# A minibinder for a Chitinophaga lipid-binding hydrolase

The target was a lipid-binding hydrolase from Chitinophaga, possibly a single domain of the full protein. Its binding site spanned a set of strands and adjoining loops, where aromatic side chains lay among polar and charged ones.

Target sequence: MKKLAVLLFAVTAFTVACKKDDKNDTNPAAIGGSYTIEGKTYAADYAYWTGRDGLVITNKPQAPEYIENSVQISVDSLYFSDTFTYMGRSNINYDKKKNFFGSYVRYTASGVYGEGTEITNLSAGTLNVNRNNEIYTIKFNITVAGRPIQGTYVGRVEGKKYE

Starting minibinder, 88 residues: GVDVDLSADDFDDEDDREDFAYYHEAFQRIADEAERRMRAAGVSEAEIAQLLRDAKETFERNMRSGAYGLFDLFNRIQADALRLIAAQ

In silico complex, binder last:
Amino acid sequence: MKKLAVLLFAVTAFTVACKKDDKNDTNPAAIGGSYTIEGKTYAADYAYWTGRDGLVITNKPQAPEYIENSVQISVDSLYFSDTFTYMGRSNINYDKKKNFFGSYVRYTASGVYGEGTEITNLSAGTLNVNRNNEIYTIKFNITVAGRPIQGTYVGRVEGKKYE
Amino acid sequence: GVDVDLSADDFDDEDDREDFAYYHEAFQRIADEAERRMRAAGVSEAEIAQLLRDAKETFERNMRSGAYGLFDLFNRIQADALRLIAAQ
């Protein structure tokens, strides 16, 4: 069991790169993310590959912090395809290389510990995943509990275990 | 352990059964550790029971609905337990 390693990851998400020069260098590539639901935008600057929960994008690192904003997209691998479309797993056409089957979304408008809204029941969506030099660019447009949610994340994706 | 009102047999699809078995084992480990630490720190049995009951209900709801969300649930168990421990 290995939940402790979770705390080491978030600090190193930011890296500048390609060359040192210059004026048009807008500083390091914008690392981080957000999602929008019902007209409000929620920060989501940390991303994890969790295996069975798939991709998880959150506003805070895991423990000891309470995670207020979280989007899970239950996709079988980030490497099979650049674009995934929602399809329920019982559909005869479900394909692990092209589809994702679930989502969980948490968001907290108040910022108060323990207050948050959790929604489930994914019914539609797309997930686009591009990777360049260990920096992922992730975009999603999903419908969960009848609510459209759009989000992006740019940065590293860390491996996690439930431990 | 925490008695959960679900088993792998409640799921028709083999992938869902494997997911349940994995998550149930992880849930039990995390709940057991939180319980142990809370008790060692002097957290009352009533507070421990309430935390574990809430966690059980959330676990069951998430697994029944096909929503995963277990990453967040496990984070919540740890954070809640640490807050109760700190209050001692």
């Amino acid at each position: 069991m290995k939940k402790l390693a979770v705390l080491l990851f978030a600090v190193t998400a930011f890296t500048v790169a390609c060359k040192k020069d210059d004026k048009n260098d807008t500083n390091p590539a914008a690392i981080g993310g957000s999602y929008t639901i019902e007209g409000k935008t929620y920060a989501a600057d940390y991303a994890y590959w969790t295996g069975r929960d798939g991709l998880v994008i959150t506003n805070k690192p895991q423990a000891p912090e309470y995670i207020e904003n979280s989007v899970q997209i239950s996709v079988d691998s980030l490497y099979f395809s650049d674009t995934f479309t929602y399809m329920g797993r019982s559909n005869i056409n479900y394909d692990k290389k092209k589809n994702f089957f679930g989502s969980y979304v948490r968001y907290t408008a108040s910022g108060v510990y323990g207050e948050g809204t959790e929604i489930t029941n994914l019914s539609a969506g797309t997930l686009n995943v591009n990777r360049n030099n260990e920096i992922y660019t992730i975009k999603f447009n999903i419908t969960v509990a009848g609510r459209p949610i759009q989000g992006t994340y740019v940065g590293r994706v860390e491996g996690k275990k439930y431990e | 352990g925490v008695d959960v009102d679900l088993s792998a047999d409640d799921f028709d699809d083999e992938d869902d059964r494997e997911d349940f078995a994995y998550y149930h084992e992880a849930f039990q480990r995390i709940a057991d550790e939180a319980e142990r630490r809370m008790r060692a720190a002097g957290v009352s049995e009533a507070e421990i029971a309430q935390l574990l009951r809430d966690a059980k209900e959330t676990f069951e709801r998430n697994m029944r609905s096909g929503a995963y969300g277990l990453f967040d649930l496990f984070n919540r168990i740890q954070a809640d337990a640490l807050r109760l421990i700190a209050a001692q």

All structures and outcomes described here were computed predictions, not experimental measurements.

In the starting complex, binder helix 1 set acidic side chains against target R52, R89 and K96. A binder loop carrying Y68 and G69 crossed the strands, and helix 3 ran alongside target residues Q62 to I67. Each variant was made from the best design so far, called the parent sequence, and compared with it.

## A79Q

Binder A79, in helix 3, rested against target Y66. Its replacement by glutamine was predicted to loosen the binder's grip, and the substitution was dropped.

Q79 hydrogen-bonded to the backbone of target P64 and touched E65, Y66 and Y113. However, binder R76 lost its contact with target Y66, and binder N75 traded a backbone partner, target I67, for A63. The longer side chain may have gained its contacts at its neighbours' expense.

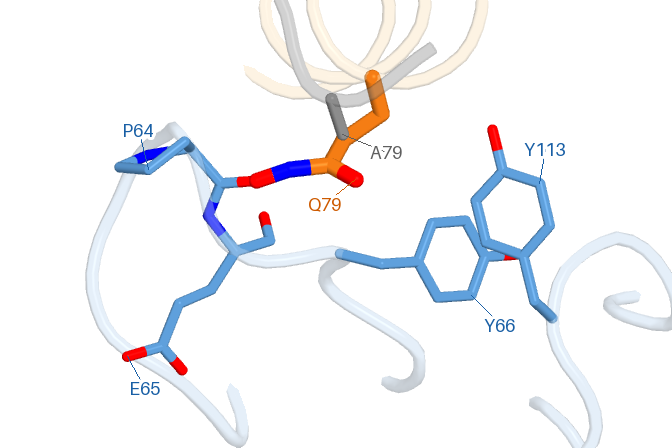
Binder A79Q beside target P64, E65, Y66 and Y113, with the old side chain gray, the new one orange and target residues blue. These views use one predicted model apiece and draw its polar contacts as dashes; the text follows the consensus of the predictions, so the two can differ.

## F71M

Binder F71, in helix 3, lay among target Y48, T50, V56, Q62, I67, K160 and Y162, with its backbone hydrogen-bonded to D53. Predicted binding after F71M was far weaker.

The variant could not be placed reliably on the target. Methionine is hydrophobic but flexible, so the site probably depended on the shape of the flat ring, beyond its nonpolar character.

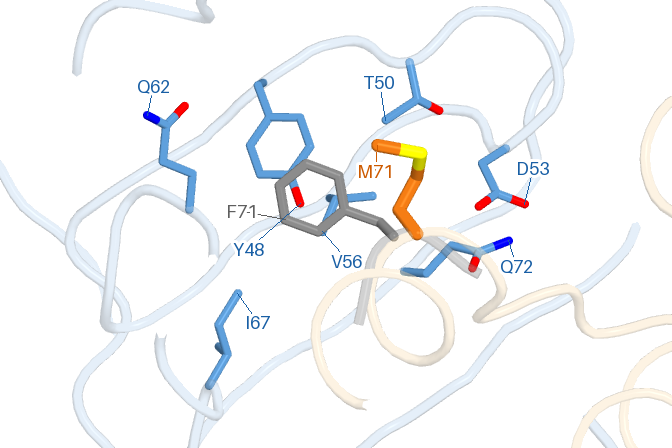
Binder F71M with target Y48, T50, V56, Q62 and I67.

## Y68G and F71M

This variant combined Y68G with F71M. In the binder loop, Y68 had contacted target R52, D53, S74 and F101 and hydrogen-bonded to R89. The modelled complex was far less stable.

No dependable binding geometry emerged. Since F71M alone had caused a large loss, the result said little about glycine at position 68.

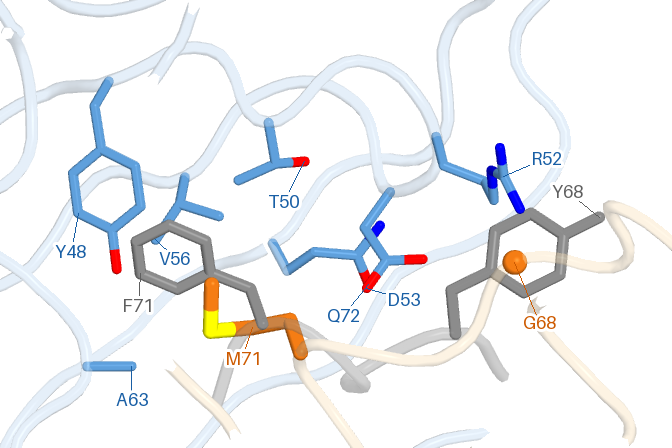
Binder Y68G and F71M with target Y48, R52, D53 and V56.

## Y23F and Y68G

Here Y68G accompanied Y23F in helix 1. Binder Y23 had touched target R52, D53 and Y162, hydrogen-bonding to the backbone of the first two and to the D53 side chain. With both substitutions in place, computed binding was far weaker than for the parent sequence.

The binder's position was again uncertain. Loss of the Y23 hydroxyl, greater loop flexibility from glycine, or both could have been responsible.

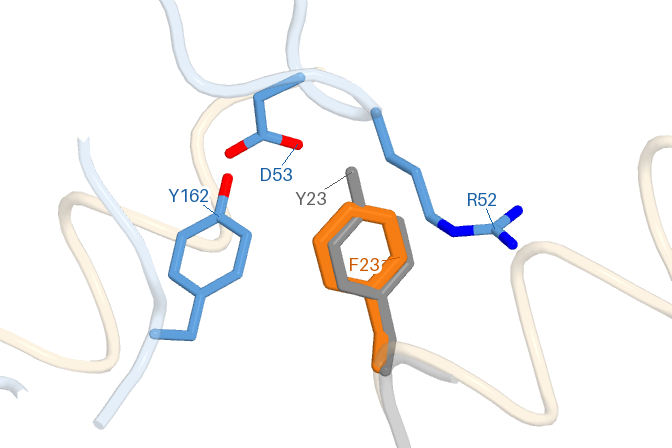
Binder Y23F, laid onto the parent's pose, with target R52, D53 and Y162.

## Y68L and F71I

Branched aliphatic side chains replaced two binder rings, Y68 beside target F101 and F71 beside target Y48 and V56. The pair was expected to weaken the complex greatly.

The prediction gave no trustworthy arrangement from which to read contacts. Keeping both positions hydrophobic was apparently insufficient, although neither substitution was tested alone.

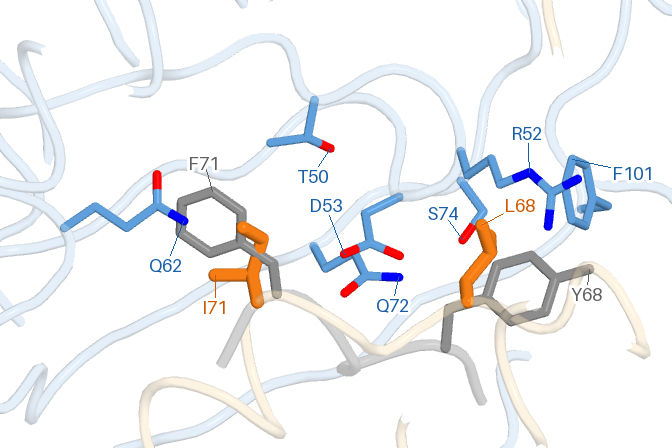
Binder Y68L and F71I with target T50, R52, D53, S74 and F101.

## D15E and F71A

Binder D15, which formed salt bridges from helix 1 to target R89 and K96, was lengthened to glutamate, while F71 was cut back to alanine. This binder was predicted to bind less tightly.

E15 kept both bridges but approached the like charge of target D76. A71 retained the backbone bond to target D53, yet its packing shrank to Y48 and Y162. Either repulsion or lost packing could have contributed.

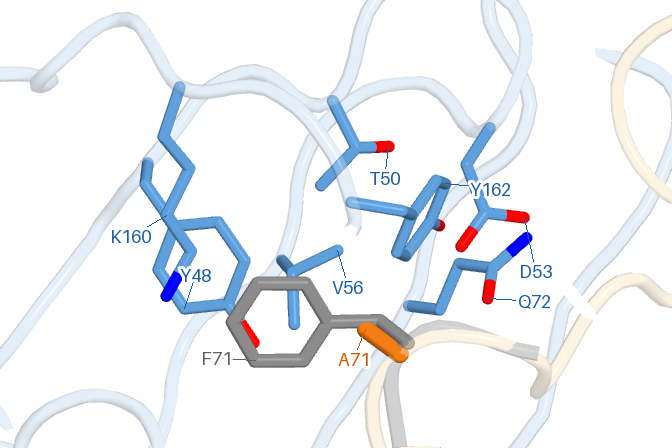
Binder F71A with target Y48, D53, V56 and Y162.

## G69H and D72S

The backbone of binder G69, in the loop, hydrogen-bonded to target Q72. Binder D72, in helix 3, bonded to target S70 and touched Y104. Changing them to histidine and serine loosened the predicted grip.

H69 met target Y104, and S72 bonded to target E68. The binder shifted, and its D16 and D19 lost their salt bridges to target R89. A side chain at position 69 may have been hard to accommodate without such movement.

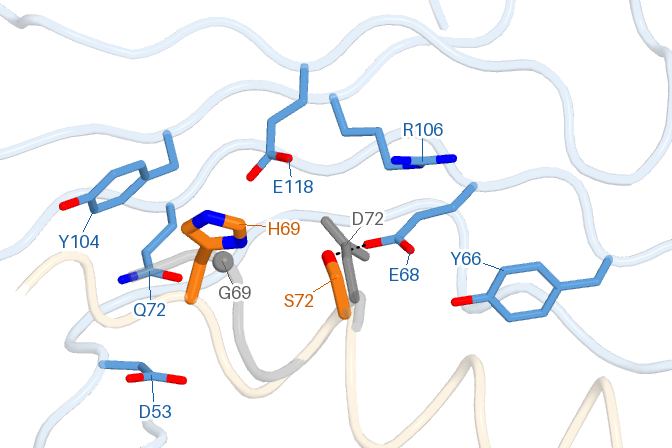
Binder G69H and D72S with target E68, Q72, Y104 and R106.

## F71E

Glutamate replaced the binder's F71 ring amid target Y48, V56, I67 and Y162. Computed binding was far weaker, and the starting design remained the parent sequence.

No reliable complex was obtained. The substitution removed the ring and probably also required a charged group to shed water in largely nonpolar surroundings.

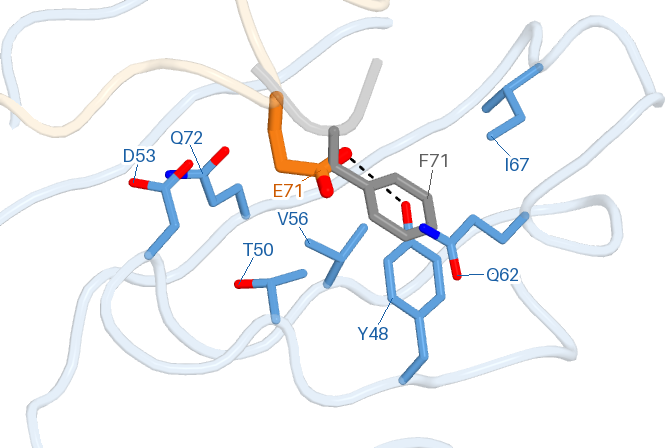
Binder F71E with target Y48, D53, V56 and I67.

## D72H

Binder D72, the neighbour of target S70 and Y104, became histidine. The modelled complex was about equally stable, and the substitution was not kept.

H72 preserved the bond to target S70 and the contact with Y104, and also engaged R106. Binder R76 no longer sat near the like charge of R106. These seemingly helpful changes did not explain the neutral result.

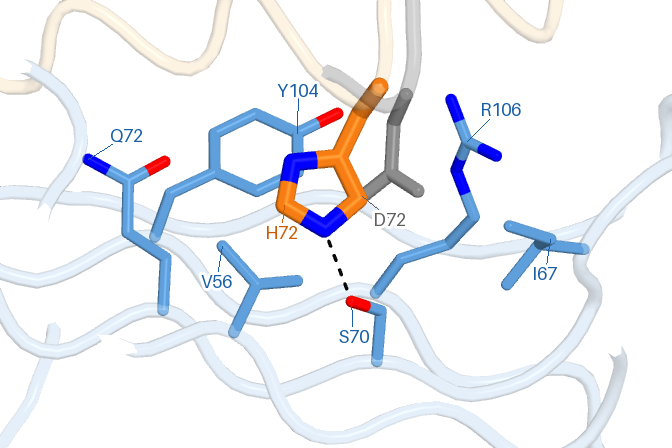
Binder D72H with target S70, Y104 and R106.

## D16E and F71N

Binder D16, salt-bridged from helix 1 to target R89, became glutamate, and the F71 ring gave way to asparagine. With this pair in place, predicted binding was weaker than for the parent sequence.

E16 only grazed target R89. N71 hydrogen-bonded to target Q62 but packed only against T50, and binder N75 lost its bonds to the backbone of target E65 and I67. The new polar contact apparently could not offset these losses.

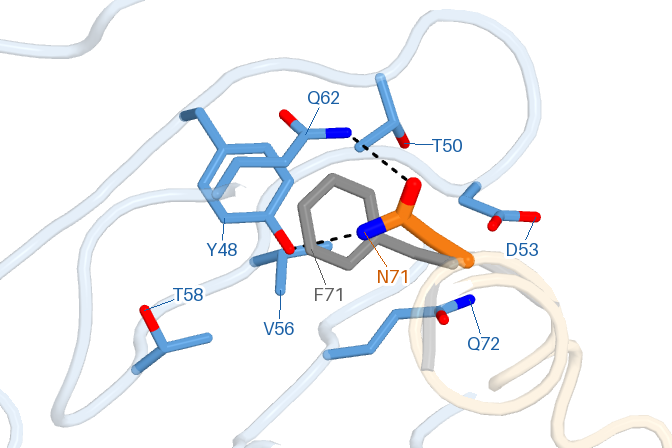
Binder F71N with target T50, D53, V56 and Q62.

## D72S

Serine replaced binder D72, next to target S70 and Y104, this time alone. It was expected to leave the complex essentially unchanged and was not carried forward.

S72 kept both interactions, although binder F71 lost contact with target I67. The negative charge thus seemed dispensable, and the earlier loss with G69H and D72S more likely arose from the histidine or the combination.

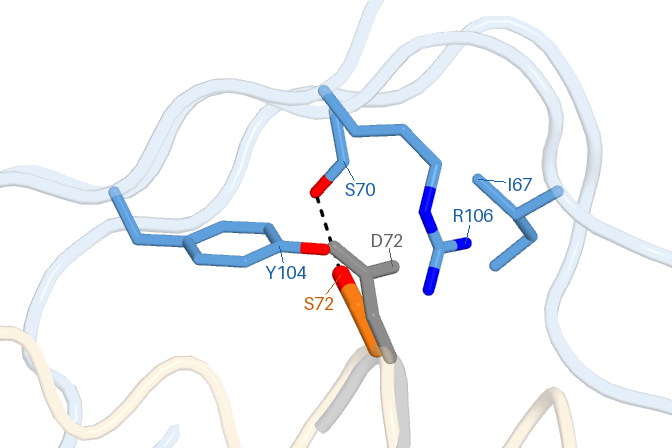
Binder D72S with target I67, S70, Y104 and R106.

## Y68Q

Binder Y68, which lay against target R52, D53, S74 and F101 and bonded to R89, became glutamine. This binder was predicted to bind more tightly and became the parent sequence.

Q68 settled against target G102. Binder D15 gained packing with target R89, and binder R76 with target Y113, while binder A67 and L70 lost their links to target T120 and D53. A slimmer polar side chain may have suited the loop better, but the contacts alone did not account for the gain.

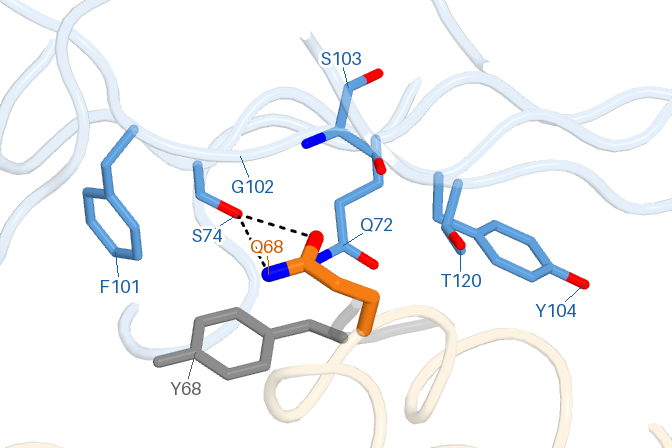
Binder Y68Q with target S74, F101, G102 and Y104.

## Y23Q and F71V

Glutamine replaced binder Y23, the partner of target R52, D53 and Y162, and valine replaced F71 near target Y48. Modelled binding was far weaker than for the new parent sequence.

The binder adopted a different pose, with Q23 bonded to the backbone of target T50 and V71 against T50, D53 and V56. Removing both rings probably left too little to hold the previous orientation.

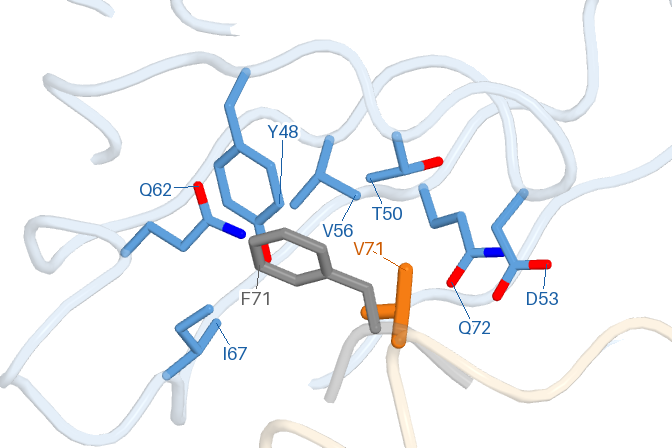
Binder F71V with target Y48, T50, D53 and V56.

## N62R and D72L

Binder N62, in helix 2, had no consistent target contact, whereas D72 met target S70 and Y104. Following N62R and D72L, the computed complex was more stable, and both joined Y68Q in the parent sequence.

R62 formed a salt bridge with target E118 and both touched and hydrogen-bonded to Y104. L72 nestled against target I67, S70, Y104 and R106. Arginine's reach and leucine's nonpolar surface were each plausible contributors, and their effects were not separated.

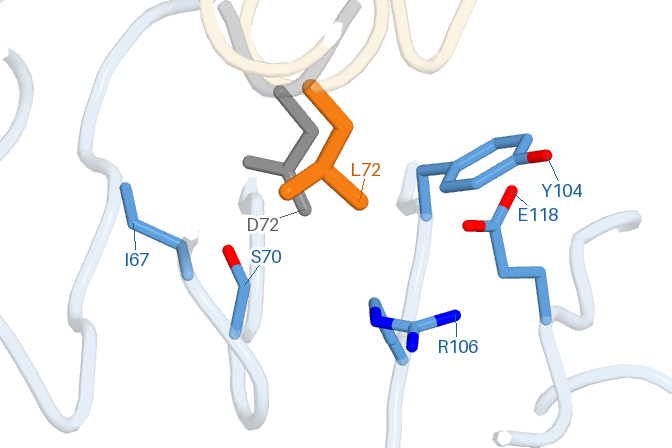
Binder D72L with target I67, S70, Y104, R106 and E118.

## G69E and N75F

Binder G69, bonded through its backbone to target Q72, became glutamate. Binder N75, in helix 3, which hydrogen-bonded to the backbone of target E65 and I67, became phenylalanine. Predicted binding was far weaker than for the parent sequence.

The binder sat differently, with E69 scarcely reaching target R52 and D53, and F75 against target I67, Y104, R106 and E118. Crowding at position 69 or loss of the asparagine's hydrogen bonds could have driven the rearrangement.

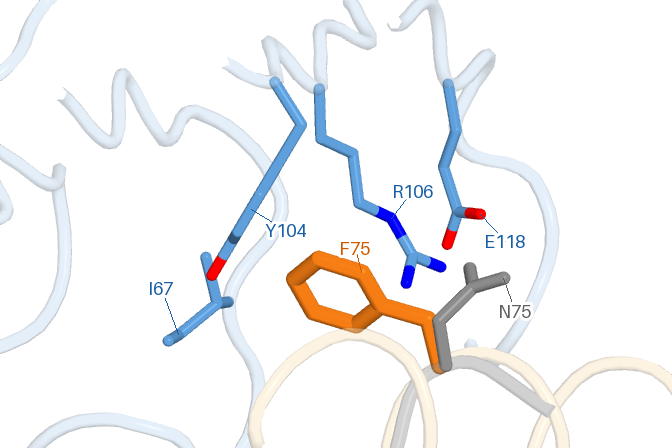
Binder N75F, with the old binder laid onto the new pose, beside target I67, Y104, R106 and E118.

## F71H and Q78E

Histidine replaced binder F71, whose neighbours included target Y48, V56, I67 and Y162. Glutamate replaced binder Q78, farther along helix 3, which only brushed target Q62 and A63. The pair was expected to strengthen the complex, and both substitutions entered the parent sequence.

H71 lay against target V56, Q72 and Y162 and hydrogen-bonded to S70, while E78 remained peripheral. Binder Q68 exchanged a bond to target Q72 for one to T120, and binder Y23 lost part of its contact with target D53. Histidine may have helped by adding a polar interaction while preserving a flat ring, although a contribution from Q78E could not be excluded.

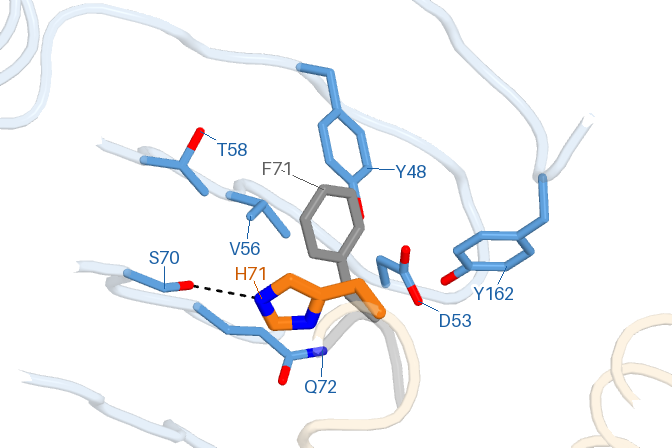
Binder F71H with target V56, S70, Q72 and Y162.

## D15E and N75L

Binder D15, salt-bridged to target R89, became glutamate, and N75, bonded to the backbone of target E65 and I67, became leucine. This binder was predicted to bind far less tightly, so the parent sequence stood.

E15 still touched target R89 but lost the bridge. L75 contacted target Q62 and Y66, with no side-chain group able to bond to the backbone. Either polar loss might have mattered.

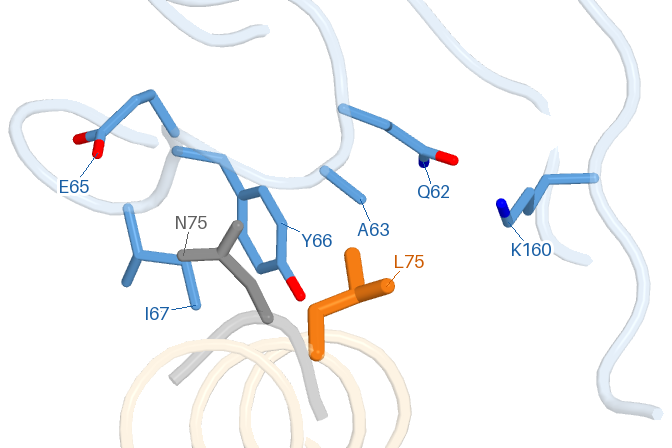
Binder N75L with target Q62, E65, Y66 and I67.

## The resulting design

The best design carried N62R, Y68Q, F71H, D72L and Q78E, and its predicted binding was far stronger than that of the starting minibinder.

Final sequence: GVDVDLSADDFDDEDDREDFAYYHEAFQRIADEAERRMRAAGVSEAEIAQLLRDAKETFERRMRSGAQGLHLLFNRIEADALRLIAAQ

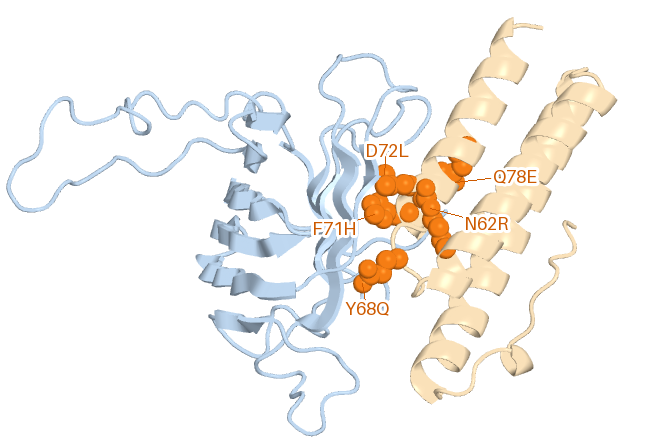
The whole final complex, with the target pale blue, the binder pale orange and side chains that differ from the start as orange spheres.

## What the predictions favored

The predictions favored a flat aromatic ring at binder position 71, against target V56 and Y162. Phenylalanine and histidine both served, whereas every variant without a ring there fared worse. Glutamine was preferred to tyrosine at position 68, the only gain traced to a single substitution. Position 72 was tolerant, and leucine there was favored together with arginine at 62, the pair meeting target Y104.

The best design also retained aspartates at binder positions 15, 16 and 19 facing the target's R89 and R52, tyrosine at 23 beside target R52 and D53, and asparagine at 75 bonding to the target backbone. Support for these was less direct, since none was changed alone.

The predictions argued against enlarging binder A79 to glutamine and, from paired substitutions only, against a bulky replacement for G69 or a hydrophobic one for N75. Overall, they favored a binder that kept its central ring, small residues and polar anchors while extending its contacts around target Y104.